# Designing a minibinder against a DUF695 protein

A tyrosine projects from a helix on the target, a DUF695 domain-containing protein from Cytophagales, close to a β-strand whose backbone is open to pairing. We follow a 91-residue minibinder at this site. Every structure and every effect on binding described here is computed, not measured.

Target sequence: MSYDFAIVGGTFNSYTFQTANLIVYEVKFKPTPYLFGESSSFAPHVYEFSIIVANNPTAANPAFDDRTSHTIAAIFTSFFNRSDELIIIYICDSSDGRQLTRKRKFNSWFYSFVDEDFVKYDDILRDVNGEKYPVALILKEQNPYKAQIISEFIALIGGYNVGK

Starting binder: MSAEEKLELVERIPEAGKELLREYFGSEEDDVSRILIFARSKPDGSRVRTIEIFDRKTGRWYSVTVNLGDDVDTAVENFAEQFEEQVEEAR

That tyrosine is target Y111. Initially, the binder's first helix lies against the helix carrying it, while binder I35 and I37 in strand 1 make backbone hydrogen bonds to target D122 and K120. Nearby binder side chains reach target I150 and I154, and salt bridges surround the site.

Each variant is compared with the template, the best design so far. Mutations are always in the binder.

## 1. I35F+R56T

Binder I35, in strand 1, pairs through its backbone with target D122. Binder R56, in a loop, forms a salt bridge with target D123 and packs against G158.

The variant ranks lower, and the template stays. No reliable pose emerges, so the new contacts are unknown. Threonine cannot make the salt bridge, and phenylalanine may crowd the strand, but the two effects cannot be separated.

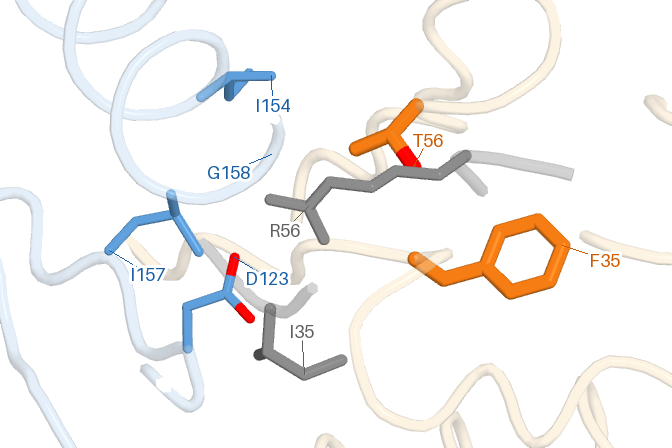
R56T and I35F laid onto the template's pose near target D123, I154, I157 and G158, with old side chains gray, new ones orange and target residues blue. Here and below, any dashes link polar atoms that lie close in one sampled model; some don't hold up in repeat predictions, and the text doesn't count them.

## 2. L7I+D31S

L7, in the binder's first helix, rests on target N107 and S108. Binder loop residue D31 has no lasting contact with the target.

Predicted affinity is essentially unchanged, and neither mutation is kept. I7 touches S108 but no longer N107, while S31 stays out of the interface. The exact shape of the side chain at position 7 seems to matter little.

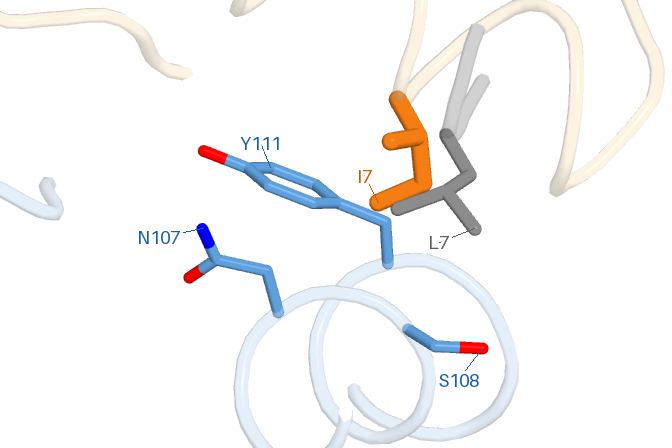
L7I beside target N107, S108 and Y111.

## 3. L7E+R34F

Binder L7, against target N107 and S108, now changes together with R34 in strand 1. That arginine hydrogen-bonds to target Y121, forms a salt bridge with D123, and packs against both of them and I154.

This variant ranks about level with the template, which is retained. E7 packs on and hydrogen-bonds to target S108. F34 gives up the arginine's contacts and pairs with D122 through its backbone. Binder F38 leaves target E141 for F110 and Y111 and pairs with F118. The strand appears to settle differently, with gains perhaps offsetting losses.

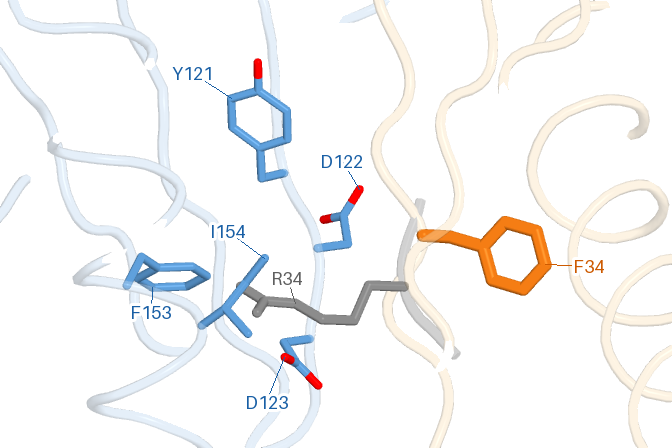
R34F among target Y121, D122, D123, F153 and I154.

## 4. P14I+R49Q

Binder P14 sits in the first helix without a persistent target contact. Binder R49, in strand 2, lies against target Y111.

The variant is predicted to bind better and becomes the template. Neither new side chain touches the target consistently. Elsewhere, binder L7 reaches target Y111, I35 reaches I150, and F38 exchanges E141 for F110. Replacing proline may steady the helix, since proline lacks a backbone NH, or the shorter glutamine may free space around Y111. Neither mutation can be credited alone.

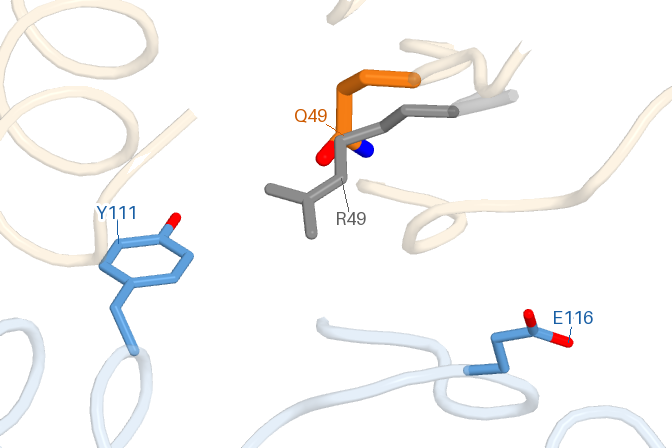
R49Q with target Y111 and E116.

## 5. E29Q

In the new template, binder loop residue E29 leans on target I124. Glutamine has nearly the same shape but no charge.

Predicted affinity decreases, so E29 stays. Q29 makes no regular contact, and the pose shifts. Binder L36 loses its backbone pairing with target K120, L7 leaves N107, and I35 leaves I150, although R34 and L36 gain some packing along the target strand. The negative charge may help position the loop, as it formed a salt bridge with target K132 in the starting model.

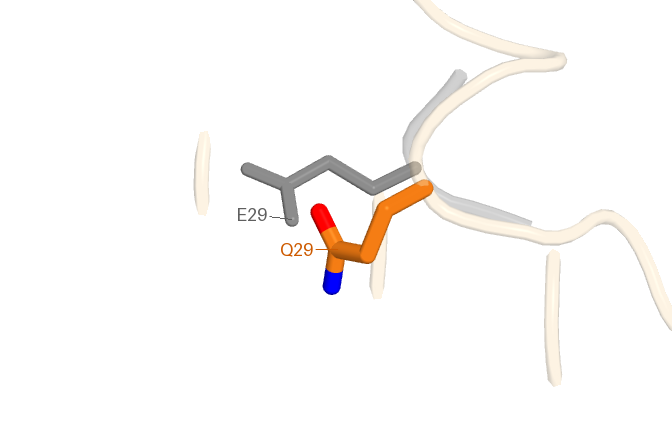
E29Q with the old binder laid onto the new pose, where no target residue is near enough to be drawn.

## 6. F54Y

Binder F54, in strand 2, packs against target I154. Tyrosine adds a hydroxyl to the ring.

The ranking hardly moves, and the template keeps F54. Y54 has no consistent target contact, which suggests that the packing on I154 from this position contributes little.

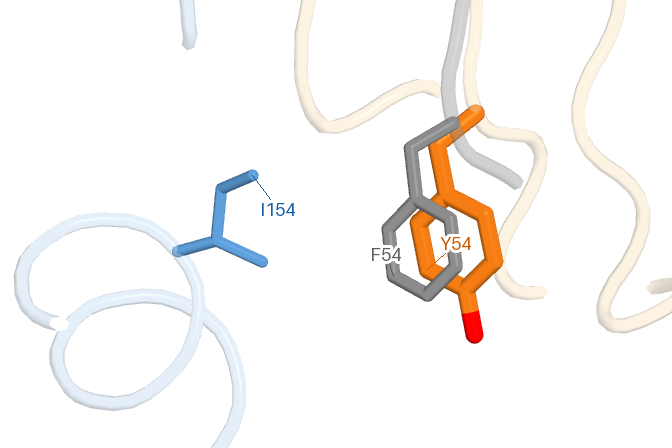
F54Y near target I154.

## 7. K6E

K6, in the binder's first helix, lies against target Y111. The mutation reverses its charge.

The variant ranks far lower and is dropped. It yields no dependable pose, so any explanation is tentative. Lysine's long aliphatic stem can cover an aromatic ring, whereas glutamate is shorter and may be repelled by the target's acidic loop, D115 to D117.

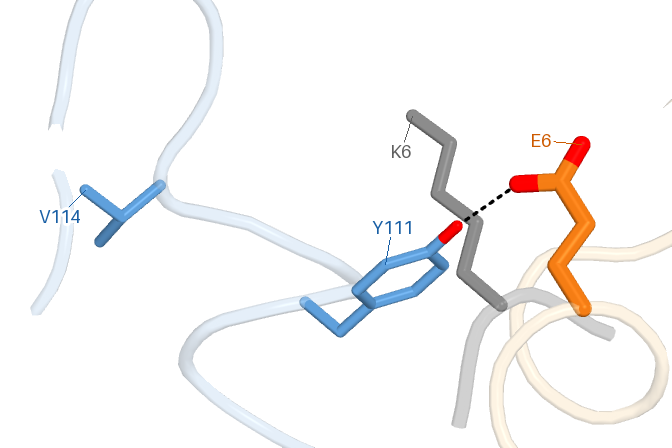
K6E beside target Y111 and V114.

## 8. S33M

Binder S33, in the loop before strand 1, hydrogen-bonds to target Y121 and D123 and packs against Y121.

With methionine here, the design is predicted to bind worse, and serine stays. M33 packs against target Y121, D123, F153 and I154, but the hydrogen bonds are gone. Binder K6, I35 and F38 lose their packing on target Y111, I150 and F110, respectively, and binder R34 approaches the like-charged target K103. The larger side chain probably gains local packing at the expense of the wider fit.

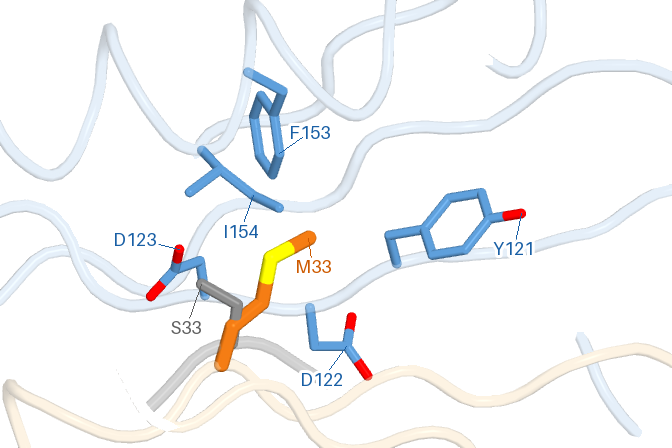
S33M among target Y121, D122, D123, F153 and I154.

## 9. V10E

Binder V10, in the first helix, makes a nonpolar contact with target Y111.

Predicted affinity increases greatly, and this variant becomes the template. E10 still packs against Y111, and it also hydrogen-bonds to target N107 and Y111 and forms a salt bridge with K120. Its carboxylate thus links the target's helix and strand. These well-matched polar partners apparently outweigh both the nearby negative charge of target D122 and the loss of polar contacts from binder S41 and R47 to target E116.

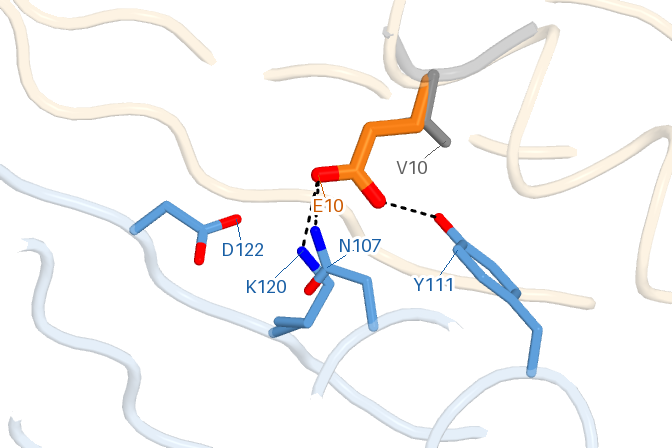
V10E with target N107, Y111, K120 and D122.

## 10. I35Q

In the current template, I35 in binder strand 1 packs against target Y121 and I150.

The variant ranks much lower, so isoleucine remains. Q35 only grazes target K120, Y121 and D122. A polar amide is probably a poor match for this hydrophobic patch, and glutamine also lacks the β-branching that favors a strand. The earlier setback with I35F is consistent with a preference for isoleucine, though that variant also changed R56.

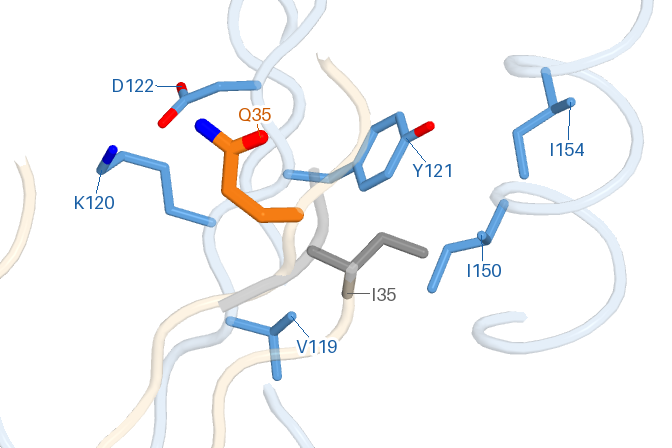
I35Q near target V119, K120, Y121, D122, I150 and I154.

## 11. E29Q+F38L

Binder E29 now just brushes target I124 and K132. Binder F38, in strand 1, packs against target F110, Y111 and V114 and pairs with the backbone of F118.

This pair is predicted to bind far worse and is not kept. Q29 is again out of contact. L38 preserves the pairing and touches target F110, V114, D115 and F118, but not Y111. Binder E10 loses its hydrogen bond to target N107, while binder L36 reaches Y111 and binder R34 and R47 gain salt bridges. Losing the aromatic ring may loosen the fit around Y111, but E29Q was already unfavorable alone, so leucine's share is uncertain.

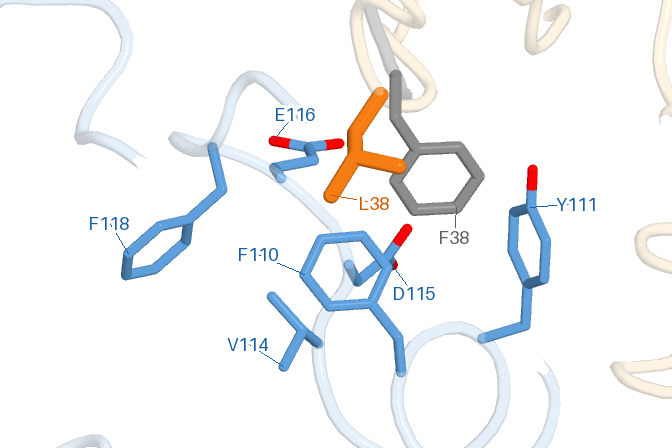
F38L among target F110, Y111, V114, D115, E116 and F118.

## 12. I37L

Binder I37, in strand 1, makes only glancing contact with target F118, V119 and E141. Leucine is the same size but branches farther from the backbone.

Predicted affinity decreases sharply, and the template is unchanged. L37 packs against target Y111 and binder R47 gains a salt bridge with target E116, but binder E10 loses its hydrogen bond to N107. Leucine may disturb the arrangement around Y111 or support the strand less well. The contacts alone do not explain so large a drop.

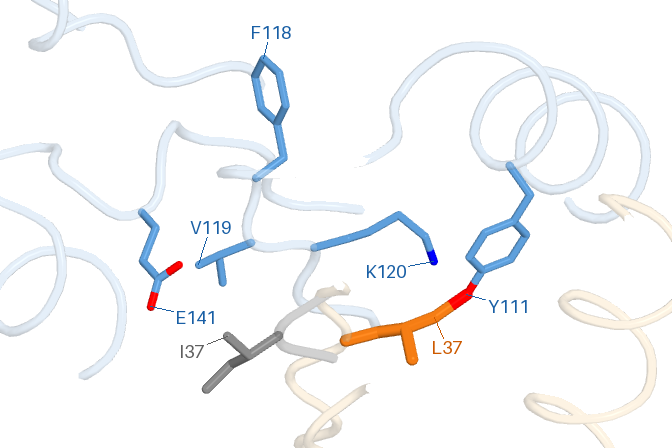
I37L with target Y111, F118, V119, K120 and E141.

## 13. E10F

Binder E10 packs against target Y111, hydrogen-bonds to it and N107, and forms a salt bridge with K120, close to the like-charged D122.

The variant ranks far below the template, so glutamate stays. F10 retains only the packing on Y111, and small gains elsewhere, such as binder A3 touching target S112, do not compensate. Valine and phenylalanine both reach the tyrosine, so glutamate's advantage most likely lies in its polar interactions.

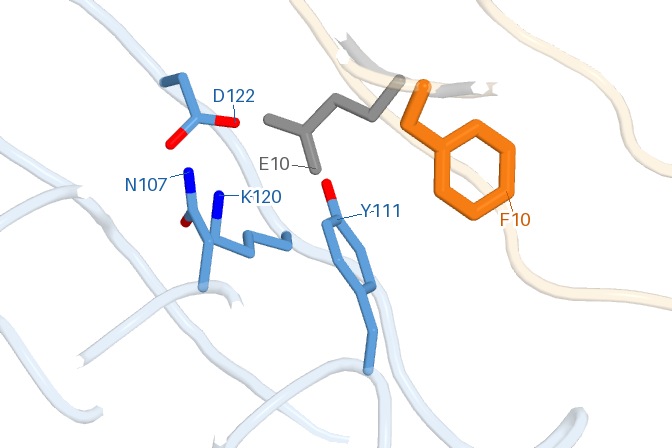
E10F with target N107, Y111, K120 and D122.

## 14. A39I

Binder A39, in strand 1, scarcely reaches target V114 and D117.

The variant is predicted to bind better and takes over as the template. I39 packs against target Y111 and V114 and pairs with the backbone of F118, while binder I37 gains packing on target K120. The larger, β-branched side chain probably fills space that alanine left open and helps hold the strand in place.

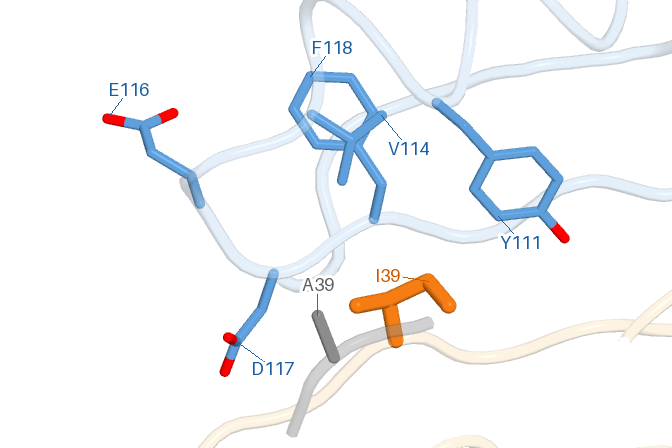
A39I beside target Y111, V114, E116, D117 and F118.

## 15. R47N

Binder R47, in strand 2, hydrogen-bonds to the backbone of target E116 and forms a salt bridge with D117.

The variant ranks lower, and arginine is retained. N47 makes no lasting target contact. Asparagine is neutral and probably too short to reach this acidic loop.

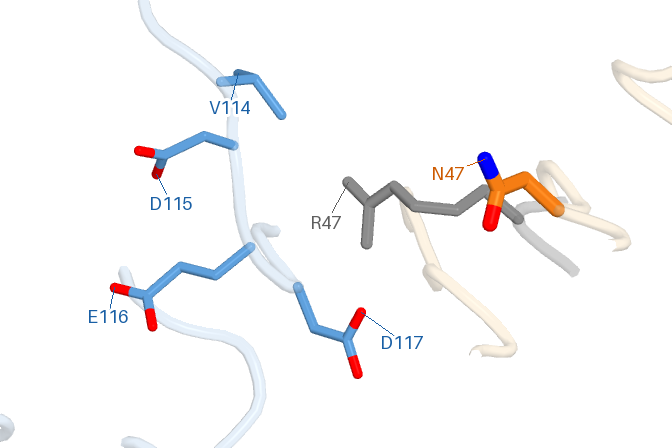
R47N near target V114, D115, E116 and D117.

## The best design and what the target wants

Variant 14 is the best design. It carries V10E+P14I+A39I+R49Q and ranks far higher than the starting binder, with a confidently predicted interface.

Final binder: MSAEEKLELEERIIEAGKELLREYFGSEEDDVSRILIFIRSKPDGSRVQTIEIFDRKTGRWYSVTVNLGDDVDTAVENFAEQFEEQVEEAR

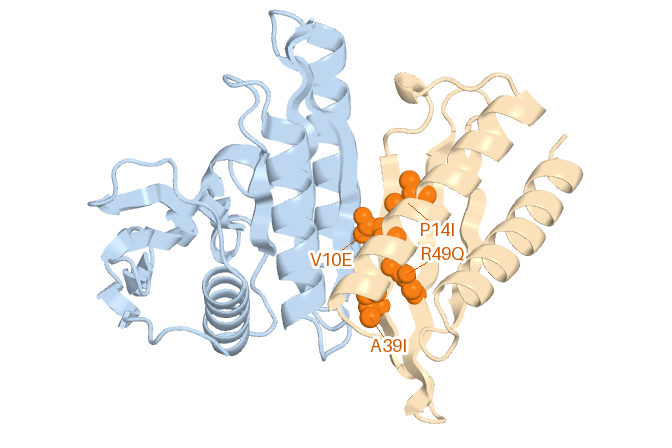
The final complex, with the target pale blue, the binder pale orange and side chains that differ from the start shown as orange spheres.

The predictions favor a binder strand that extends the target's sheet. In the final model, binder I35, I37 and I39 pair with target D122, K120 and F118. Isoleucine is preferred at all three positions, although the pairing register varies among the models along the way.

Around target Y111, they favor both packing and polar partners. Binder K6, L7 and I39 pack against the tyrosine, and Q49 hydrogen-bonds to it in the final model. The clearest gain comes from glutamate at binder position 10, which engages target N107, Y111 and K120 together. At the edges, the models favor a long, positive side chain at binder position 47 for the acidic loop, a small hydrogen-bonding one at 33, and a negative one at 29. Positions 7 and 54 appear more tolerant.

The changes predicted to weaken binding, and so to avoid, are a nonpolar residue at binder position 10, glutamate at 6, glutamine at 35, leucine at 37, methionine at 33, and loss of the charge at 29 or 47.